# Side-chain changes in a minibinder against a DUF1330 protein

The target was a bacterial DUF1330 domain-containing protein.

Target sequence: MTAYAILQADITDLDRYESYKPLAAASVAEYGGSYLLRGGDVVSLEGSPPRSRTVILEFESMDAAKRWYESASYSEARPIRQSASEGSLYLVEA

Starting binder sequence: SEEELRRVEEHMKDVDKRAYRMITEEYGITEEEEIEDAQAAVYAAQRGLKRAFLAGEISAEEAMRRMDELLEPKIFERNYAEFKRMMSQ

A model of the two together, with the target as the first chain:
């Protein structure tokens, strides 16, 4: 079953976040993921205002997505993202 | 050794900075996603060289020399094209 990784974040340190992006992209490519949505404009329609940045990744399976998240390559990037933004990253199975 | 690993990691940061300048100033790439992918292609190749060093397959000096070579136009352009192909799968 196809799996999606969904990142919703507000950037709190732009320079650090910019250093995260290439590392994240390299890890996604290494683990066979692809970007479906990469930080496009957000329009709020209902409820609490959403965070300003949304990223959606596609993986061939939930297991592949979990392997990506726990990988050595993403583990290098993860603390940079966490120190430079506030938000959530979660997986959804199709 | 720890000292050699520190040297390799510091060199990777230097190459990252030089790559950014090359991508934006010499290639004139201005689209943010393209800059990110070009940087990622260089970084992914550097990770491969660091792994080879850690595995004892090449020396720290050889790893750093090959990291510098990643910025040669033919090598950079090939790696960037390969990265884009992988991302489009």
């Amino acid at each position: 079953m196809t799996a999606y990784a969904i990142l919703q974040a507000d950037i709190t340190d732009l320079d650090r976040y910019e250093s995260y992006k290439p590392l994240a992209a390299a890890s996604v490519a290494e683990y066979g993921g692809s970007y479906l949505l990469r930080g496009g404009d957000v329009v709020s329609l209902e409820g609490s205002p959403p965070r300003s940045r949304t990223v959606i990744l596609e993986f061939e399976s939930m297991d592949a997505a979990k392997r990506w998240y726990e990988s050595a390559s993403y583990s290098e990037a993860r603390p940079i993202r966490q120190s430079a933004s506030e938000g959530s990253l979660y997986l959804v199975e199709a | 050794s720890e000292e050699e690993l520190r040297r390799v990691e510091e060199h990777m940061k230097d190459v990252d900075k030089r790559a950014y300048r090359m991508i934006t100033e010499e290639y004139g790439i201005t689209e943010e996603e393209e800059i990110e992918d070009a940087q990622a292609a260089v970084y992914a190749a550097q990770r491969g060289l660091k792994r080879a060093f850690l595995a004892g397959e090449i020396s720290a000096e050889e790893a750093m020399r090959r990291m510098d070579e990643l910025l040669e136009p033919k090598i950079f352009e090939r790696n960037y094209a390969e990265f884009k192909r992988m991302m489009s799968q």

Every structure and outcome below was computed, and none was measured in a laboratory.

## Step 1: E36W

E36W greatly lowered predicted affinity relative to the starting binder, which served as the reference, the best design so far. Glu36, on the binder's second helix, had formed salt bridges with target Lys21 and Arg38, despite lying near the target's negative Glu18. The variant could not be placed reliably on the target. A bulky, neutral indole probably suited this charged spot poorly.

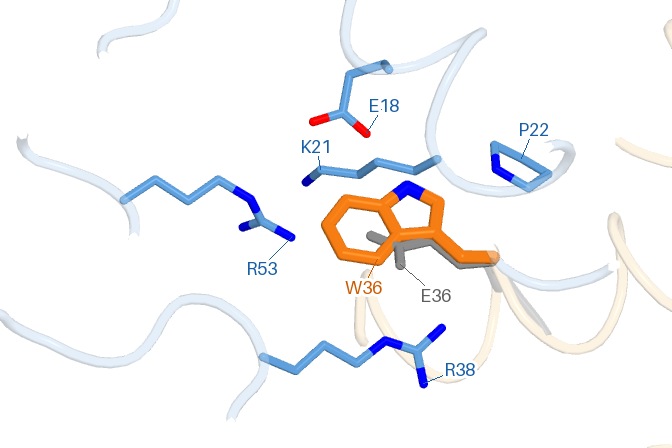
E36W laid onto the earlier design's pose, with the old side chain gray, the new one orange, and target residues including Glu18, Lys21 and Arg38 blue. Each close-up shows one of several predicted models, with close polar atoms joined by dashes; the text goes by what most predictions agree on, which may be fewer bonds.

## Step 2: Q39F

The binder carrying Q39F fell far short of the reference in predicted binding. Binder Gln39, one turn along helix 2, had rested against target Pro22. Aromatic rings often stack well on proline, but no dependable complex emerged here, perhaps because the rigid ring could not fit where the flexible glutamine had.

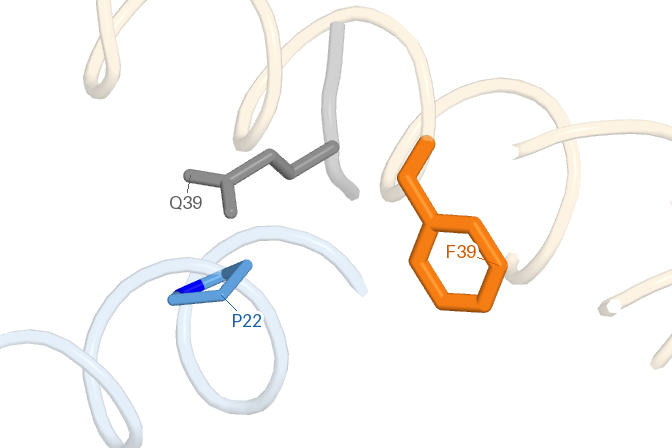
Q39F beside target Pro22.

## Step 3: F83Y

The modelled effect of F83Y was to weaken binding severely. Phe83, on the binder's fourth helix, had covered target Ala25, Ala26 and Ala29, whereas the variant's placement was uncertain. Tyrosine added only a hydroxyl, which may have been forced to shed water among methyl groups that offered no hydrogen bond in return.

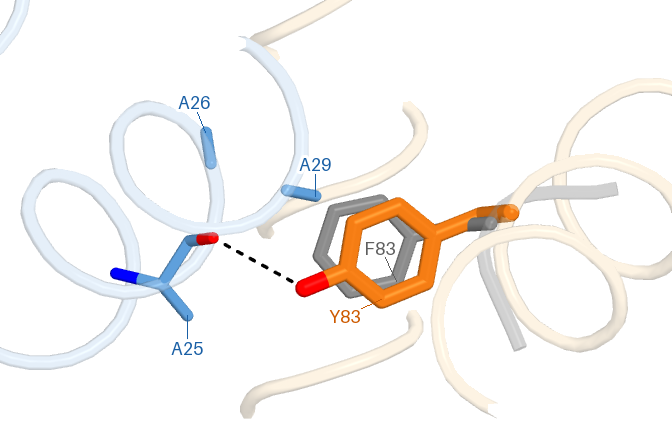
F83Y with target Ala25, Ala26 and Ala29.

## Step 4: A40I

Computed against the reference, A40I was strongly negative for binding. Binder Ala40 had nestled against target Pro22, Ala25 and Ala26, where helix 2 met a target helix. Isoleucine gave no convincing arrangement of the two chains, and its branched side chain probably held the helices apart.

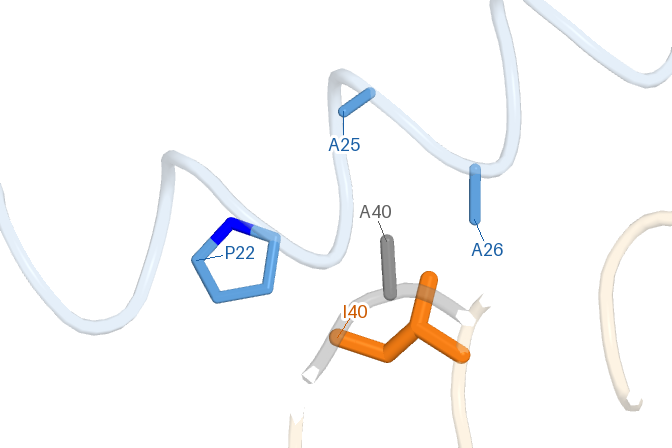
A40I with target Pro22, Ala25 and Ala26.

## Step 5: A40E

A40E pushed predicted binding sharply downward. The small methyl group facing target Pro22, Ala25 and Ala26 became a longer, charged side chain, and the binding geometry was again unresolved. Burying a carboxylate is costly, but the losses with both isoleucine and glutamate suggested that space was the shared problem.

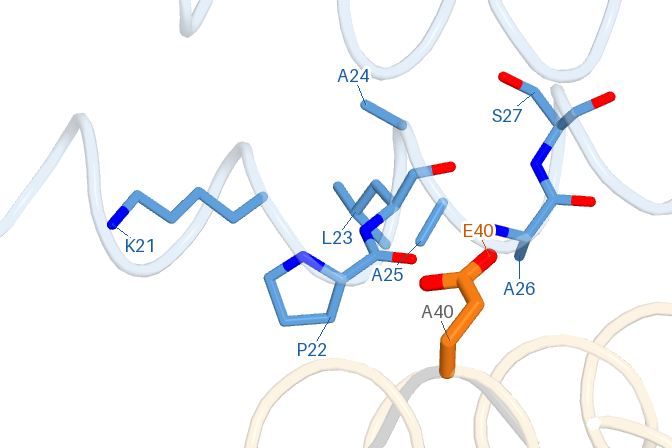
A40E laid onto the earlier design's pose, alongside target residues Lys21 through Ser27.

## Step 6: Y43L

Y43L lowered the binder's expected affinity. Tyr43, on binder helix 2, had leaned on target Leu23 and hydrogen-bonded to target Glu76. Leucine could not make that bond and, in this setting, apparently supplied too little packing to compensate, although its contacts could not be assigned with confidence.

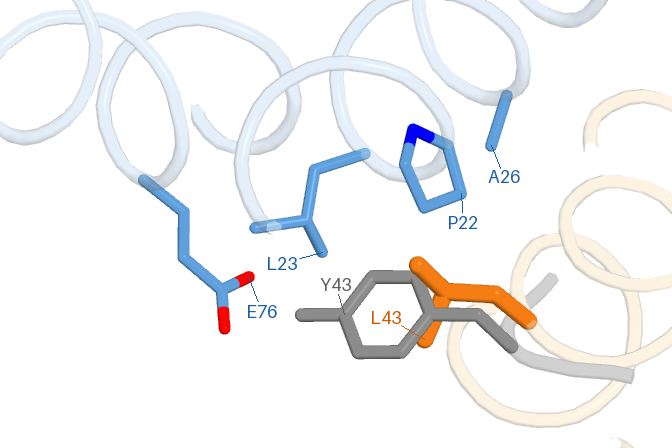
Y43L with target Pro22, Leu23, Ala26 and Glu76.

## Step 7: D37K

With D37K, the binder was predicted to underperform the reference by a wide margin. Asp37, on binder helix 2, had formed a salt bridge with target Arg38. The variant had no well-defined position on the target, most likely because reversing the charge turned attraction into repulsion.

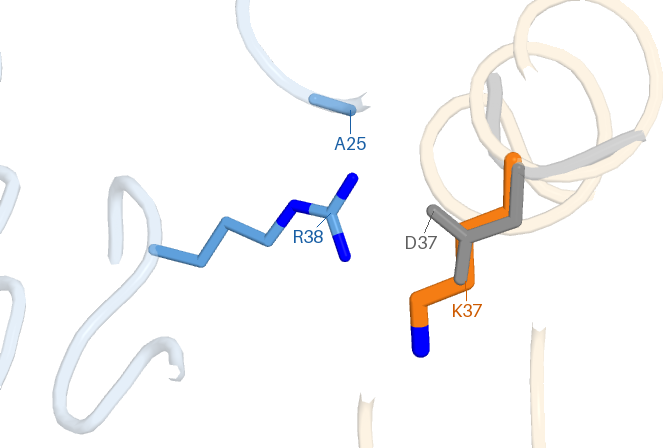
D37K laid onto the earlier design's pose, near target Ala25 and Arg38.

## Step 8: E32Q

What E32Q did to modelled binding was weaken it. Glu32, early in binder helix 2, had paired with target Lys21 while sitting close to target Glu18. Glutamine kept the shape but removed the charge, and no trustworthy complex resulted. The attraction to the lysine therefore seemed to outweigh any repulsion between the glutamates.

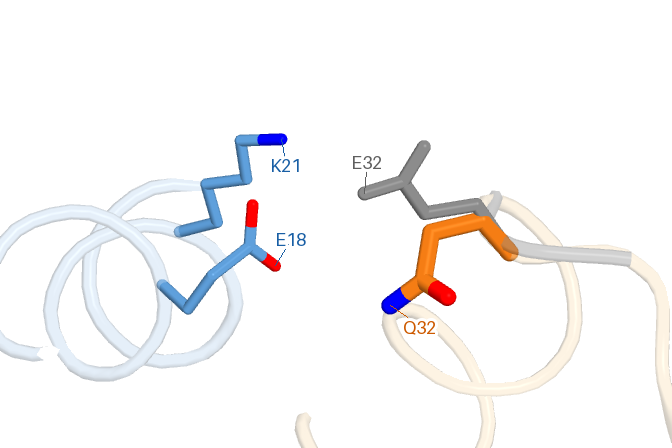
E32Q with target Glu18 and Lys21.

## Step 9: M87I

Against the reference, the computed outcome of M87I was about flat. On binder helix 4, isoleucine touched target Ala29 and Tyr35 as methionine had, suggesting that either hydrophobic side chain could serve. Elsewhere, binder Glu36 gained contact with target Pro22 and lost both its salt bridge to Lys21 and its unfavorable closeness to Glu18. The change was not kept.

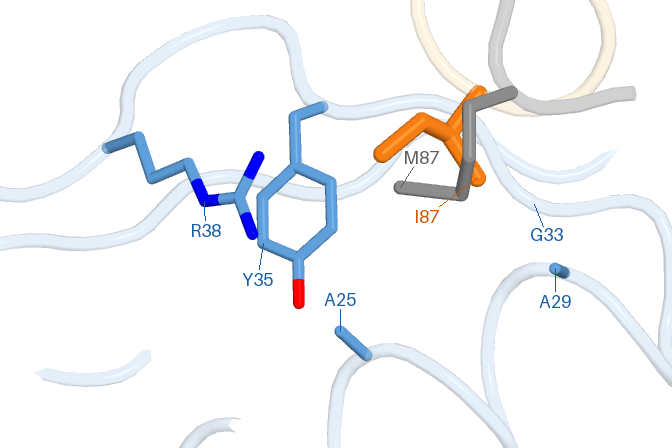
M87I among target residues including Ala29 and Tyr35.

## Step 10: E36N

E36N drove predicted binding steeply downward. Asparagine, shorter than binder Glu36 and uncharged, could not reproduce the salt bridges to target Lys21 and Arg38, and the variant's placement was unreliable. With both a large and a small neutral replacement faring badly, the position appeared to need negative charge and perhaps glutamate's reach.

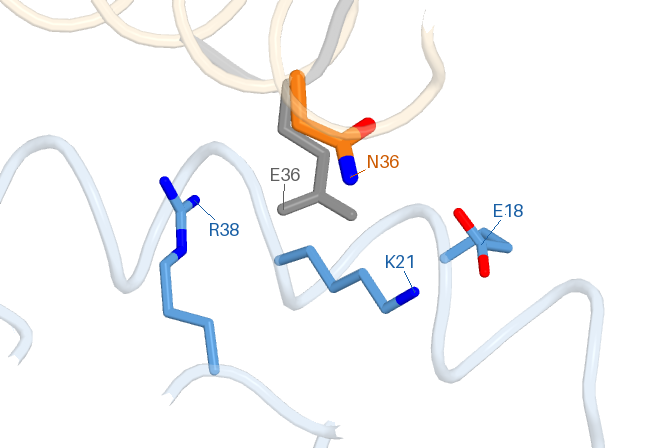
E36N with target Glu18, Lys21 and Arg38.

## Step 11: A44L

A44L greatly raised predicted affinity. Ala44, on binder helix 2, had only grazed target Ala26, whereas leucine extended far enough to lie against target Glu30. A glutamate has methylene groups beneath its charged tip, and leucine probably used this surface while filling space that alanine had left open. The A44L variant became the reference.

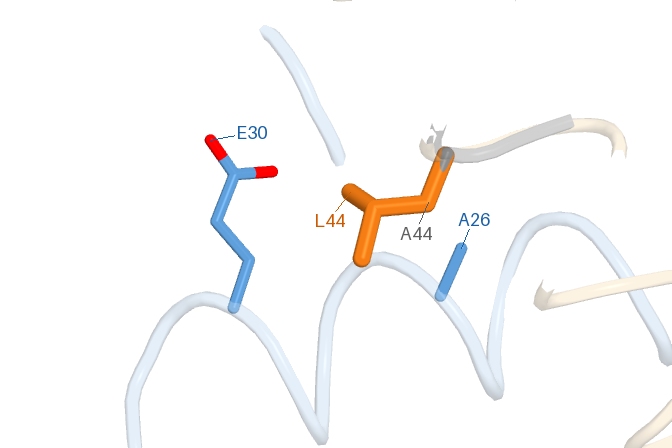
A44L with target Ala26 and Glu30.

## Step 12: R47W

The binder carrying R47W outperformed the reference in predicted binding. In the reference, Arg47 on binder helix 2 had formed salt bridges with target Glu30 and Glu76, and had touched and hydrogen-bonded to Ser73. Tryptophan instead lay across target Ala72, Ser73 and Glu76. Binder Tyr43 lost its hydrogen bond to Glu76, and binder Glu9 came near that same negative residue.

The broad indole surface apparently more than repaid these polar costs, perhaps because exposed salt bridges can contribute little in competition with water. R47W was carried forward with A44L.

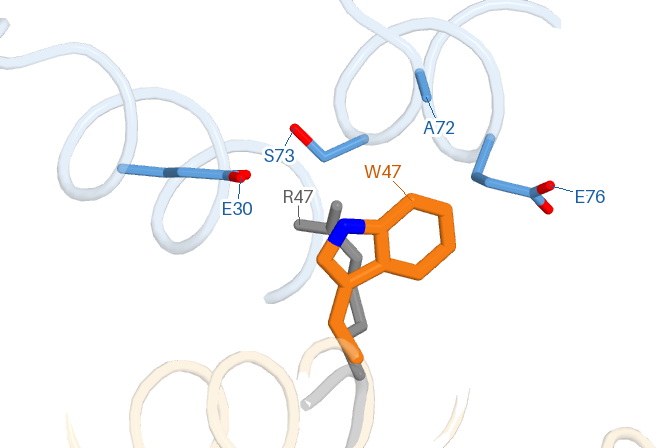
R47W with target Glu30, Ala72, Ser73 and Glu76.

## Step 13: M87L

M87L left modelled binding essentially as it was. Leucine at binder position 87 preserved methionine's contacts with target Ala29 and Tyr35. Together with the isoleucine result, this suggested a site tolerant of several nonpolar shapes of similar size. The reference remained A44L+R47W.

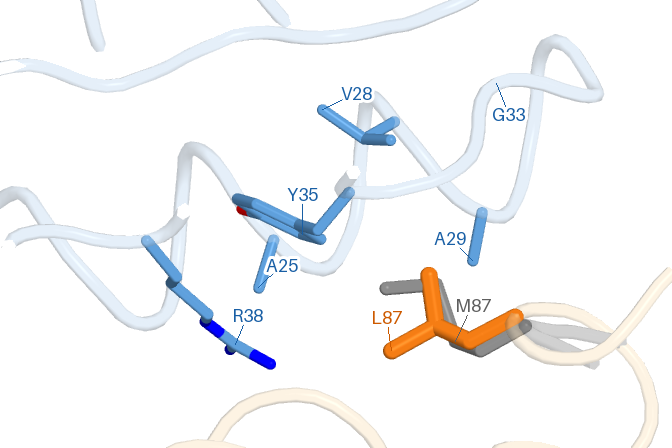
M87L among target residues including Val28, Ala29 and Tyr35.

## Step 14: L44G

Computed against the reference, L44G came out heavily negative for binding. Binder Leu44 had contacted both Ala26 and Glu30 of the target in this design, while glycine scarcely reached Ala26. Like the comparison with alanine, this pointed to a space that needed filling. Glycine's flexibility may also have destabilized helix 2.

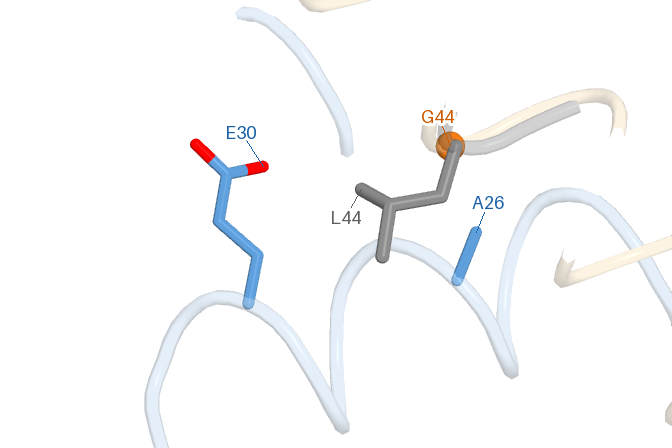
L44G with target Ala26 and Glu30.

## Step 15: F83D

F83D sent expected binding far downward. The binder lost the ring that covered target Ala25, Ala26 and Ala29, and no credible bound arrangement was found. Aspartate offered a charge and little nonpolar surface. As with tyrosine, the likely difficulty was a polar group facing a patch of methyl groups.

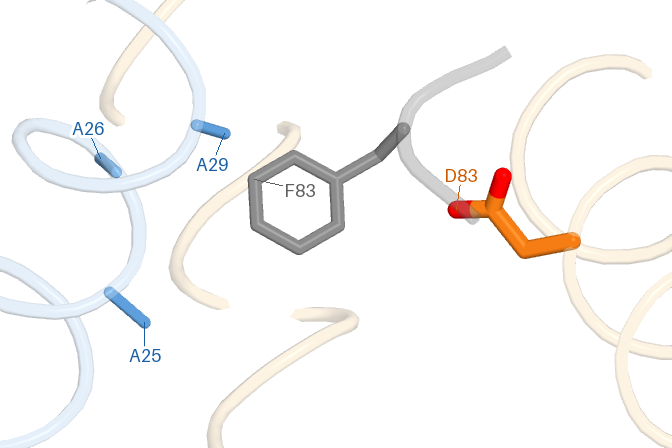
F83D laid onto the earlier design's pose, with target Ala25, Ala26 and Ala29.

## Step 16: Y43I

Y43I raised predicted affinity. Binder Tyr43, by then without its hydrogen bond, had touched only target Leu23, whereas isoleucine met Pro22, Leu23 and Ala26. Binder Trp47 also exchanged its packing against target Ala72 and Glu76 for Leu23, Ala26 and Ser27, and binder Glu9 no longer lay close to Glu76. The change was kept.

The smaller side chain probably let both residues settle against the target helix. Leucine had fared worse at this position, but it was tried before A44L+R47W, while tyrosine still made its hydrogen bond. Either the different surroundings or the different branching could therefore have explained the contrast.

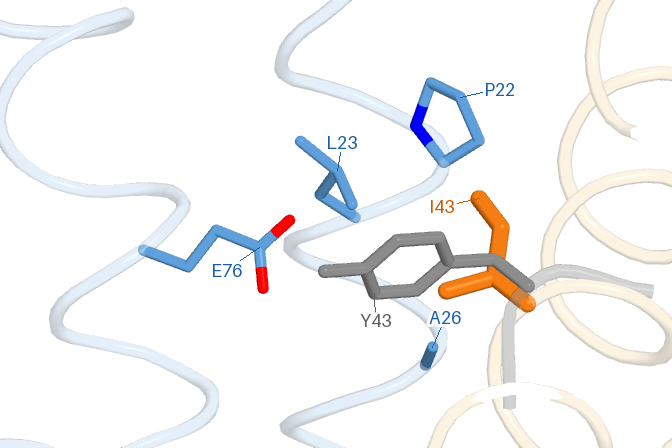
Y43I with target Pro22, Leu23, Ala26 and Glu76.

## The design with Y43I+A44L+R47W

The best design of the series carried Y43I+A44L+R47W and was predicted to bind far better than the starting binder, with a confidently modelled interface.

Final binder sequence: SEEELRRVEEHMKDVDKRAYRMITEEYGITEEEEIEDAQAAVILAQWGLKRAFLAGEISAEEAMRRMDELLEPKIFERNYAEFKRMMSQ

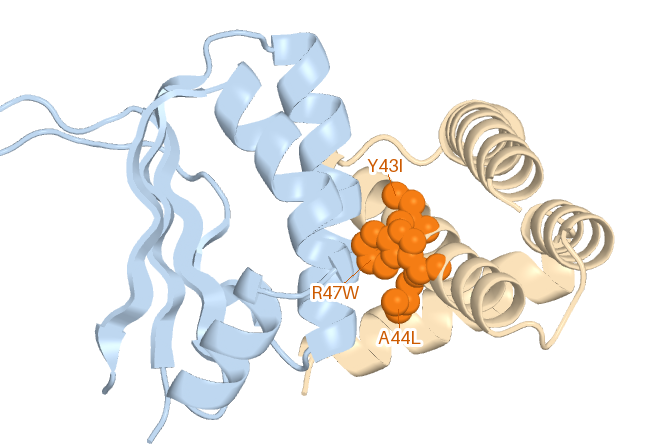
The whole final complex, with the target pale blue, the binder pale orange and the side chains that differ from the start as orange spheres.

The predictions favored a binder whose second helix was acidic at one end of the interface and hydrophobic farther along. Binder Glu32, Glu36 and Asp37 paired with the target's Lys21 and Arg38. In the middle, binder Gln39 was preferred to phenylalanine, and position 40 appeared to need a side chain as small as alanine.

Beyond these, the predictions favored binder Ile43, Leu44 and Trp47 against the target helix running through Pro22 and Glu30. In the final model, Trp47 also touched target Ser73 and hydrogen-bonded to Glu76, while binder Arg51, which was never varied, paired with Glu30. On binder helix 4, the nonpolar ring of Phe83 suited the target's alanine patch, Met86 touched target Ala29, and position 87 accepted methionine, isoleucine or leucine.

The changes to avoid, according to the predictions, were neutralizing or reversing the binder's acidic cluster, adding bulk at positions 39 or 40, shrinking position 44, and placing a polar group at position 83.